# A minibinder against 4-oxalocrotonate tautomerase, swap by swap

The binder covered a patch of helices and loops on 4-oxalocrotonate tautomerase from Methanomicrobiales. Prolines, glycines and a tyrosine lay there among charged side chains, most of them acidic.

Target sequence: MPLARIEIRTGKPVEYRQSLIESVREAFLDALQTPEAALWIRLCERKEENFLIPPGRSDDAVLIEVSLIAGRSVEKKESLYRAIVEHLARDPGVPPDDVCIAVYEPPAENWAERGGVSAARR

Starting binder, a helical design of 91 residues: MSLFKKIKKLIIEAVEKGGKDKKIIKKIIRLILKLYKETGDAKIFVYLAKQVLRKFGNLNEEEAKIVNKGNTSEKDIKKMIKLLKKLEKAL

Predicted complex (target, then binder):
């Protein structure tokens, strides 16, 4: 069960924000081995003064924090990175160099998707 | 289909064609300016103008700073309108 948090500066129109969420969702579906019907995506907007963007990026910088159950190959994760960058470049048009992705991989025992049941019990 | 969604589809098409279809780019510019004139929506204007200018505008360093910042102030919007018209004329 992937979790995604999309961090951007505020000021983008609602249609832009909807495109970010949809493109990230499509990238997960394209890159993951199994369908992820329970994908959680959150969009967080930060005021300019509360979001330091490293030099060399524009105000369209997108930081995406992803949590995945541990165990996917490097190749699968690289496929995910490429899909995210490609979908965002297509719609809503985020430059590839403005996209930063960090992946956290807690083990299955650290996930309880529904009803308090550990993912390690699946 | 709303004018905003039509413009988005045209921008995607222009990018997929590698910027070689100059007629599409000219149409996009005219529609962006029309949408802004009709709605006054600075956020939508800046979003659309930024995509066109980054990909097709041949911006110098100073121009790129203004476009990449994406400010919705009247001053910066006027500069982006100028840049769009400059691009249209050059195509």
């Amino acid at each position: 069960m992937p979790l995604a948090r999309i961090e951007i500066r505020t000021g983008k129109p609602v249609e832009y924000r909807q495109s970010l969420i949809e493109s990230v969702r499509e990238a997960f579906l394209d890159a993951l081995q199994t369908p992820e019907a329970a994908l959680w995506i959150r969009l967080c907007e930060r005021k300019e003064e509360n979001f330091l963007i490293p030099p060399g990026r524009s105000d369209d910088a997108v930081l995406i924090e992803v949590s995945l159950i541990a165990g996917r190959s490097v190749e699968k994760k690289e496929s995910l990175y490429r899909a995210i960058v490609e979908h965002l470049a297509r719609d809503p048009g985020v430059p590839p160099d403005d996209v930063c992705i960090a992946v956290y991989e807690p083990p299955a025992e650290n996930w309880a998707e529904r009803g308090g049941v550990s993912a390690a019990r699946r | 289909m709303s004018l905003f969604k039509k413009i988005k589809k045209l921008i995607i098409e222009a990018v997929e064609k590698g910027g070689k279809d100059k007629k599409i780019i000219k149409k996009i510019i005219r529609l962006i300016l029309k949408l802004y004139k009709e709605t006054g929506d600075a956020k939508i204007f800046v979003y659309l103008a930024k995509q066109v200018l980054r990909k097709f505008g041949n911006l110098n360093e100073e121009e790129a700073k203004i476009v990449n910042k994406g400010n919705t102030s009247e001053k910066d919007i006027k500069k982006m309108i100028k840049l769009l018209k400059k691009l249209e004329k050059a195509l």

All structures and outcomes were computed rather than measured, with each effect judged by comparing predicted interfaces. Each mutant was made from the running best, initially the starting binder.

## 1. p.Lys43Leu

Lys43, in binder helix 3, only grazed the target's loop residues Gly11 and Pro13. Following p.Lys43Leu, the complex showed about the same predicted binding.

Leucine brushed the same residues just as lightly, suggesting that neither charge nor hydrophobicity mattered much at this fringe. Lys43 stayed.

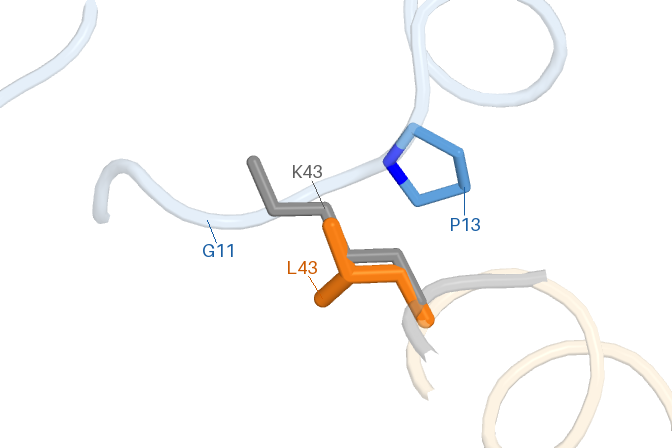
The p.Lys43Leu swap beside target Gly11 and Pro13, with the old side chain gray, the new one orange and target residues blue. In every panel, a dashed line is a polar contact in that particular model; the discussion ignores those that don't recur across predictions.

## 2. p.Ile12His

In binder helix 1, Ile12 rested against target Arg90. The p.Ile12His swap left modelled binding essentially unchanged.

Histidine also lay against Arg90, while binder Glu16 lost its salt bridge to that arginine. Either side chain could apparently supply the packing, and the swap was not kept.

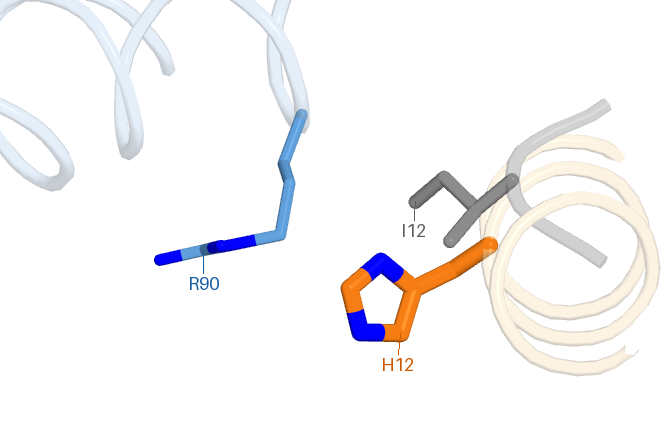
The p.Ile12His swap with target Arg90.

## 3. p.Ile12Trp

This mutant replaced the same isoleucine, leaning on target Arg90, with a much larger aromatic residue. With p.Ile12Trp in place, the binder was predicted to roughly match the running best.

The tryptophan could not be placed with confidence, so its contacts offered no explanation. The starting binder remained the running best.

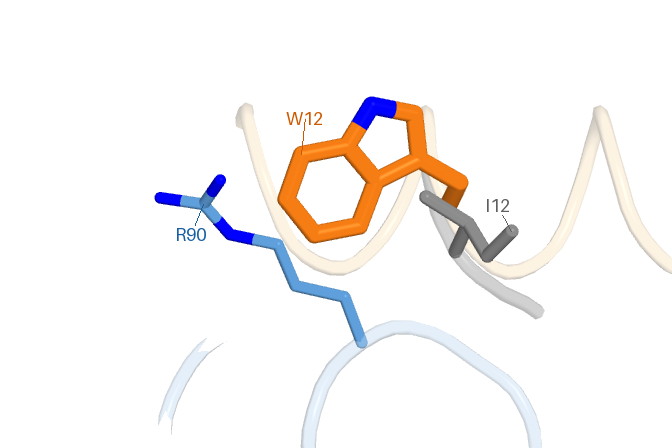
Target Arg90 beside p.Ile12Trp.

## 4. p.Gln51Val

Gln51, in binder helix 3, made only glancing contact with the target loop at Pro92 and Gly93. Predicted binding after p.Gln51Val was far stronger, and this mutant became the running best.

Valine touched that loop just as lightly, but contacts changed elsewhere. Binder Lys55 gained a hydrogen bond to the backbone of target Ala89, and the backbones of binder Asn68 and target Asp59 became hydrogen-bonded, while binder Ile12 stopped packing against Arg90. The shorter, nonpolar side chain may have let the binder settle into a better position.

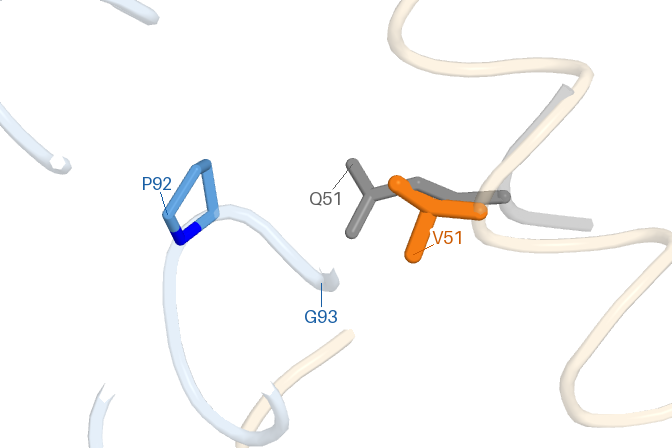
The p.Gln51Val swap with target Pro92 and Gly93.

## 5. p.Phe4Ile

Phe4, in binder helix 1, lay against Glu15 on a target helix. Following p.Phe4Ile, the complex showed improved binding in the prediction, and the swap was carried forward.

Isoleucine kept the Glu15 contact, and binder Ile12 regained its packing against target Arg90. A compact aliphatic group plausibly seated helix 1 better than the bulky ring had.

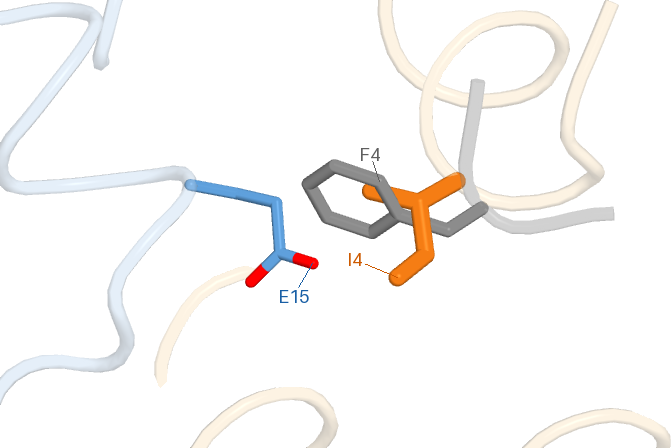
Target Glu15 beside p.Phe4Ile.

## 6. p.Val51Gln

Binder Val51, which skimmed target Pro92 and Gly93, was changed back to glutamine, now with Ile4 present. The p.Val51Gln swap weakened predicted binding, so valine stayed.

Glutamine's own contacts were equally faint, but the hydrogen bonds from binder Lys55 to target Ala89 and from binder Asn68 to target Asp59 disappeared. Their coming and going with valine supported the idea that position 51 acted through the fit of the surrounding interface.

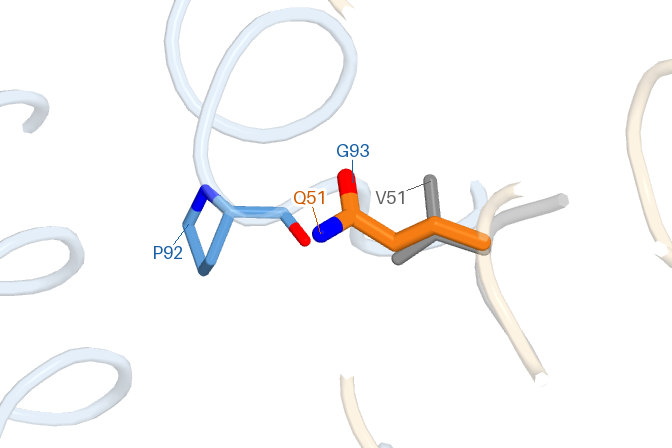
The p.Val51Gln swap near target Pro92 and Gly93.

## 7. p.Lys50Arg

Lys50, in binder helix 3, formed a salt bridge with Asp60 in an acidic target loop. With p.Lys50Arg in place, the binder was predicted to underperform the running best, and the swap was dropped.

Arginine paired with both Asp59 and Asp60, but it also came close to the positive charge of target Lys12, and binder Asn68 lost its backbone bond to Asp59. Repulsion and a disturbed fit probably outweighed the added charge pairing.

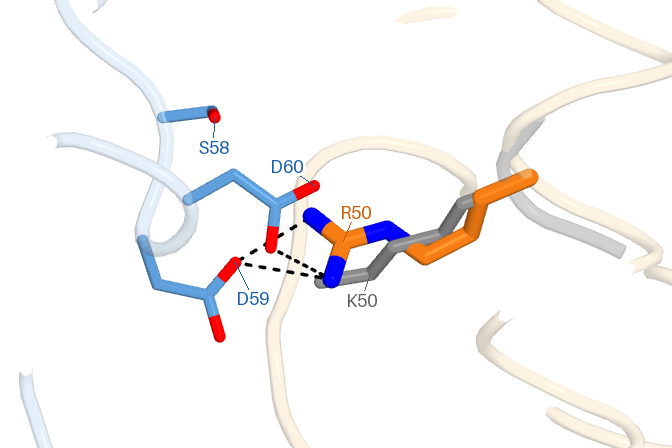
The p.Lys50Arg swap with target Ser58, Asp59 and Asp60.

## 8. p.Ile44Leu

Ile44, in binder helix 3, nestled against target Pro13 and Glu15. Computed binding after p.Ile44Leu was weaker, and isoleucine was retained.

Leucine hardly reached either residue, and the backbone bond between binder Asn68 and target Asp59 was lost. These side chains are isomers, so shape was the likely cause: branching next to the backbone seemed to put isoleucine's bulk where the target could meet it.

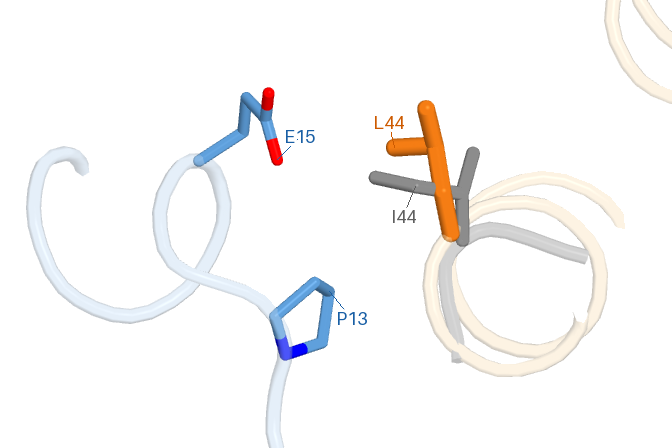
Target Pro13 and Glu15 beside p.Ile44Leu.

## 9. p.Tyr47Trp

Tyr47, in binder helix 3, sat against target Pro13, Tyr16 and Pro92. Following p.Tyr47Trp, the modelled complex showed improved binding, making this mutant the running best.

Tryptophan kept those contacts, extended its packing to Glu15 and hydrogen-bonded to the backbone of Pro92. Proline rings stack well on aromatic faces, and the indole probably suited this patch by combining a broad face with an NH donor.

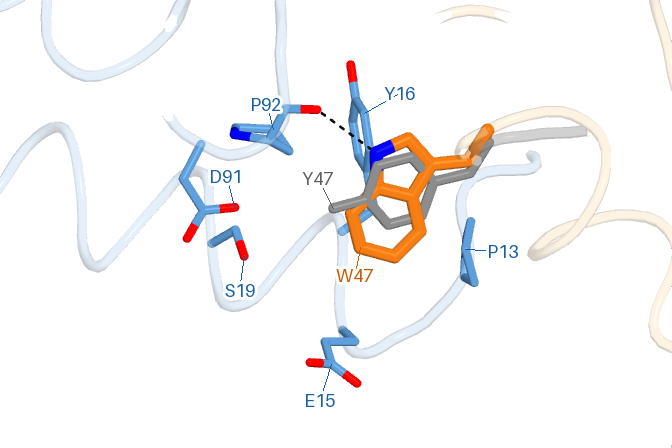
The p.Tyr47Trp swap among target Pro13, Glu15, Tyr16, Ser19, Asp91 and Pro92.

## 10. p.Asn68Asp

Asn68, in binder helix 4, touched target Ser58 and shared a backbone hydrogen bond with Asp59. The p.Asn68Asp swap left predicted binding about where it was.

Aspartate preserved both interactions, and binder Lys50 added packing against target Asp60. A bond between backbones needs no particular side chain, which may explain why a negative charge was tolerated beside this acidic loop. Asn68 stayed.

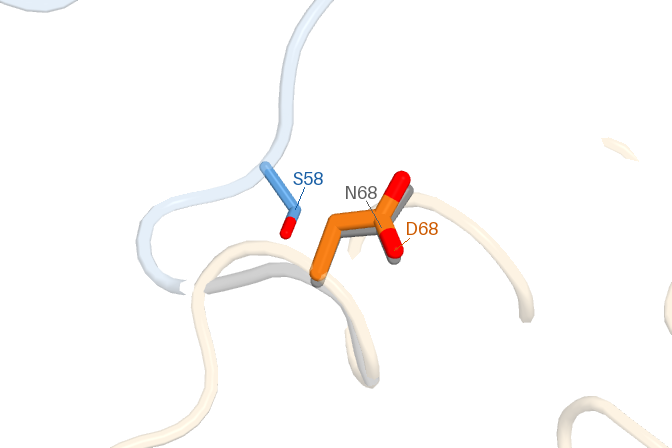
Target Ser58 beside p.Asn68Asp.

## 11. p.Lys69Asp

Lys69, also in binder helix 4, formed a salt bridge with target Asp59. With p.Lys69Asp reversing its charge, the binder approximately matched the running best in predicted binding.

Aspartate made only slight contact with Asp59, and both the salt bridge and the backbone bond from binder Asn68 were gone. The contacts did not explain why this cost so little, though the result suggested that neither interaction was essential. The swap was not adopted.

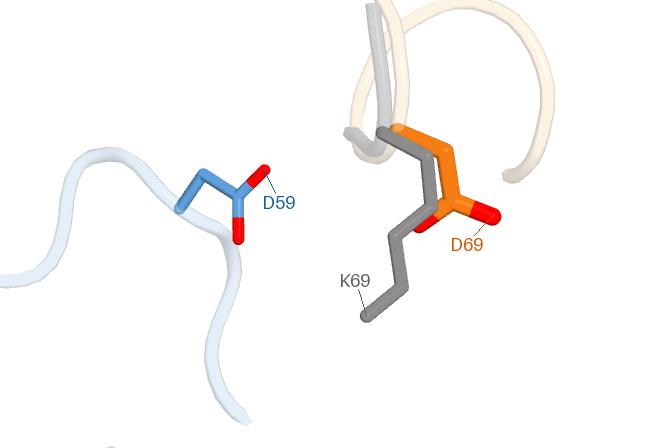
The p.Lys69Asp swap with target Asp59.

## 12. p.Ile12His

Binder Ile12, packed against target Arg90, was again replaced by histidine, this time alongside Ile4, Trp47 and Val51. Modelled binding after p.Ile12His was about the same.

Histidine lay against Arg90 and hydrogen-bonded to its backbone, but binder Glu16 once more lost its salt bridge to that residue. Gain and loss may have cancelled, and the running best kept Ile12.

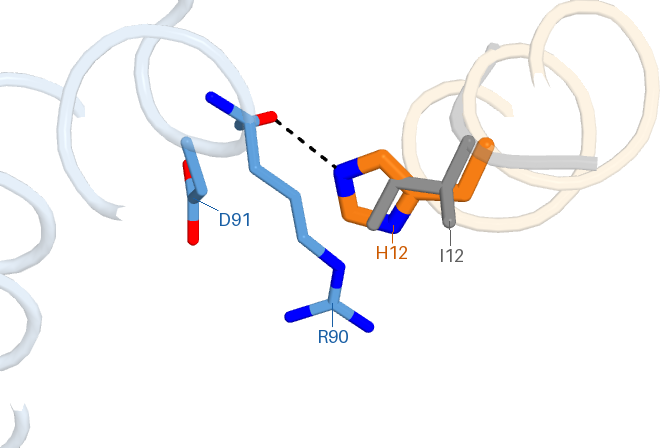
The p.Ile12His swap near target Arg90 and Asp91.

## 13. p.Ile4Phe

Binder Ile4, resting on target Glu15, was returned to phenylalanine with Trp47 now present. Following p.Ile4Phe, the complex showed impaired predicted binding, and isoleucine stayed.

Phenylalanine still met Glu15 and no other interaction changed, so the contacts did not account for the drop. The preference for isoleucine had nevertheless appeared in both directions, perhaps reflecting a subtle difference in fit.

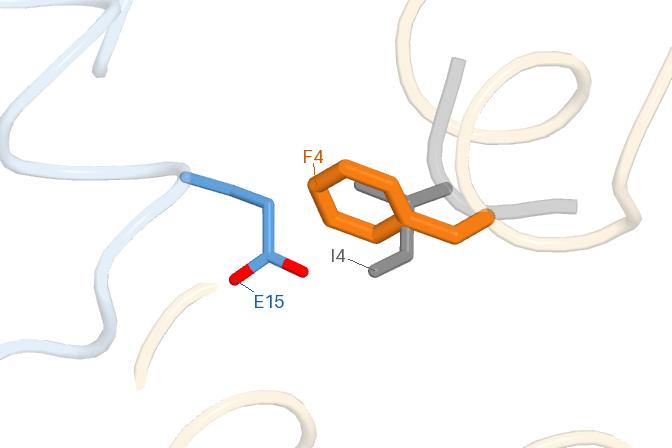
Target Glu15 beside p.Ile4Phe.

## 14. p.Lys8His

Lys8, in binder helix 1, linked separate stretches of the target through a hydrogen bond to Ser19 and a salt bridge with Asp91. The p.Lys8His swap weakened computed binding and was set aside.

Histidine touched Asp91 and hydrogen-bonded to it, but the salt bridge and the Ser19 bond were lost. Being shorter and mostly neutral, it probably lacked the reach and charge to serve both partners.

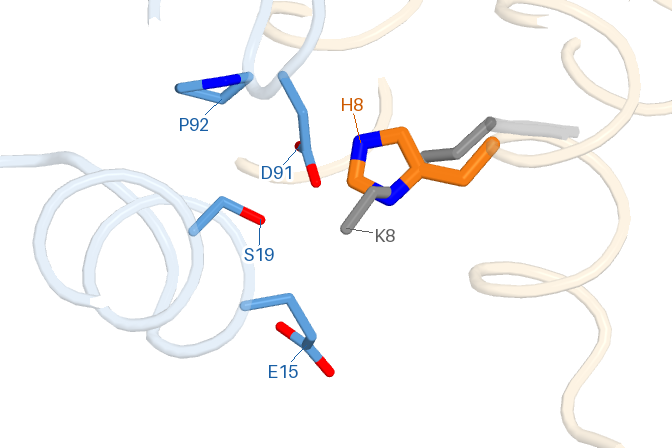
The p.Lys8His swap with target Glu15, Ser19, Asp91 and Pro92.

## 15. p.Arg54Gly

Arg54, in binder helix 3, hydrogen-bonded to target Ser58, formed a salt bridge with Asp60 and lay against Pro95. With p.Arg54Gly in place, the binder was predicted to fall far below the running best, so arginine was retained.

Glycine had no lasting contact with the target. Binder Lys55 also lost its bond to Ala89, and binder Asn68 let go of Ser58 and Asp59. Arginine appeared to anchor this whole region, although glycine's tendency to loosen helices could have contributed.

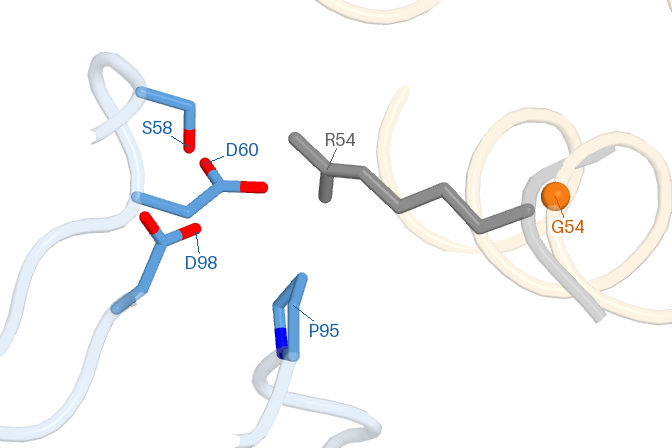
The p.Arg54Gly swap with target Ser58, Asp60, Pro95 and Asp98.

## 16. p.Arg54Glu

This mutant put glutamate in place of the same arginine, which engaged target Ser58, Asp60 and Pro95. Predicted binding after p.Arg54Glu was far weaker, and the swap was discarded.

Glutamate found no stable partner, and binder Lys55 and Asn68 lost the same contacts as with glycine. Because glutamate suits helices, the loss of arginine's interactions seemed the likeliest cause in both mutants. Repulsion from target Asp60 and Asp98 may have added to it here.

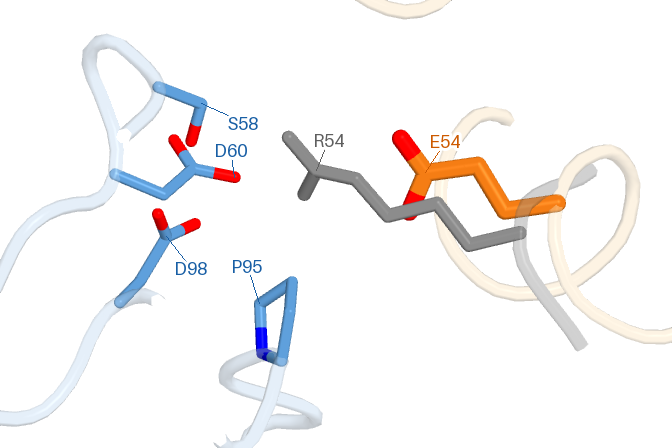
Target Ser58, Asp60, Pro95 and Asp98 around p.Arg54Glu.

## 17. p.Trp47Phe

Binder Trp47 covered target Pro13, Glu15, Tyr16 and Pro92 and hydrogen-bonded to the Pro92 backbone. Following p.Trp47Phe, the modelled complex showed impaired binding, and tryptophan stayed.

Phenylalanine reached the same residues but had no donor for the hydrogen bond. Tyrosine had not made that bond either, so tryptophan's advantage over both plausibly came from its indole NH, perhaps helped by its larger surface.

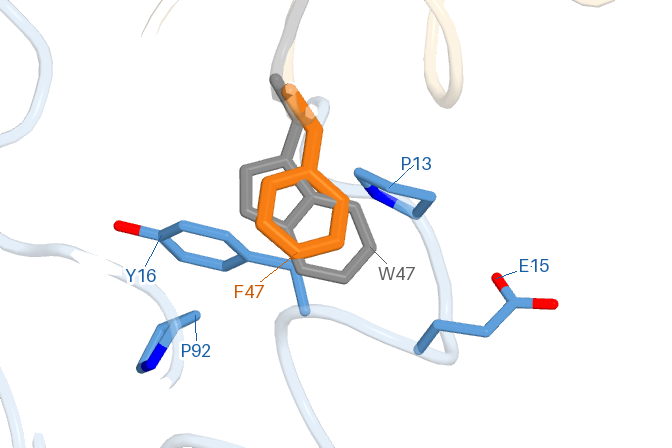
The p.Trp47Phe swap with target Pro13, Glu15, Tyr16 and Pro92.

## The overall best design

Mutant 9, carrying p.Phe4Ile/p.Tyr47Trp/p.Gln51Val, was the best overall. Its predicted binding was far better than the starting binder's, and its interface was modelled with confidence.

Final sequence: MSLIKKIKKLIIEAVEKGGKDKKIIKKIIRLILKLYKETGDAKIFVWLAKVVLRKFGNLNEEEAKIVNKGNTSEKDIKKMIKLLKKLEKAL

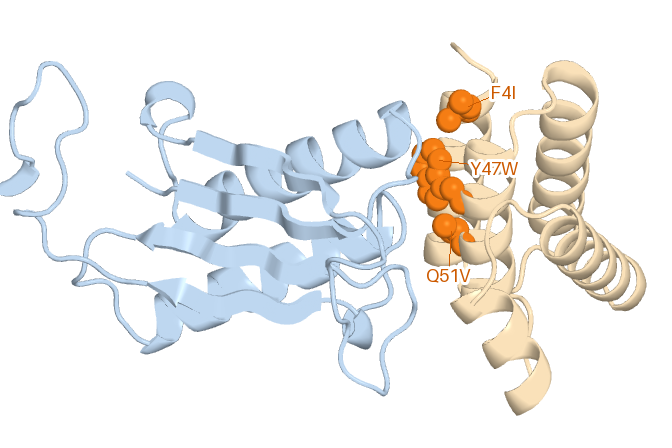
The whole final complex, with the target pale blue, the binder pale orange and the side chains that differ from the start as orange spheres.

## What this target wants from a binder

The predictions favored an interface built around binder helix 3. They called most strongly for arginine at position 54, facing target Ser58, Asp60 and Pro95. They also favored tryptophan at 47 to cover the patch between target Pro13 and Pro92 and donate a hydrogen bond, isoleucine at 44 against Pro13, and lysine at 50 opposite Asp60. Compact, nonpolar valine was preferred to glutamine at 51 despite little direct contact. On binder helix 1, the preferences were isoleucine at 4 against target Glu15 and a long, positive lysine at 8 between Ser19 and Asp91.

Binder positions 12, 43, 68 and 69 tolerated the swaps tried, without clear gain. The predictions argued most against removing or reversing the charge at 54. They also disfavored histidine at 8, phenylalanine at 4, smaller aromatic rings at 47, and even the conservative choices of leucine at 44 and arginine at 50, where shape and charge placement seemed to matter as much as chemical class.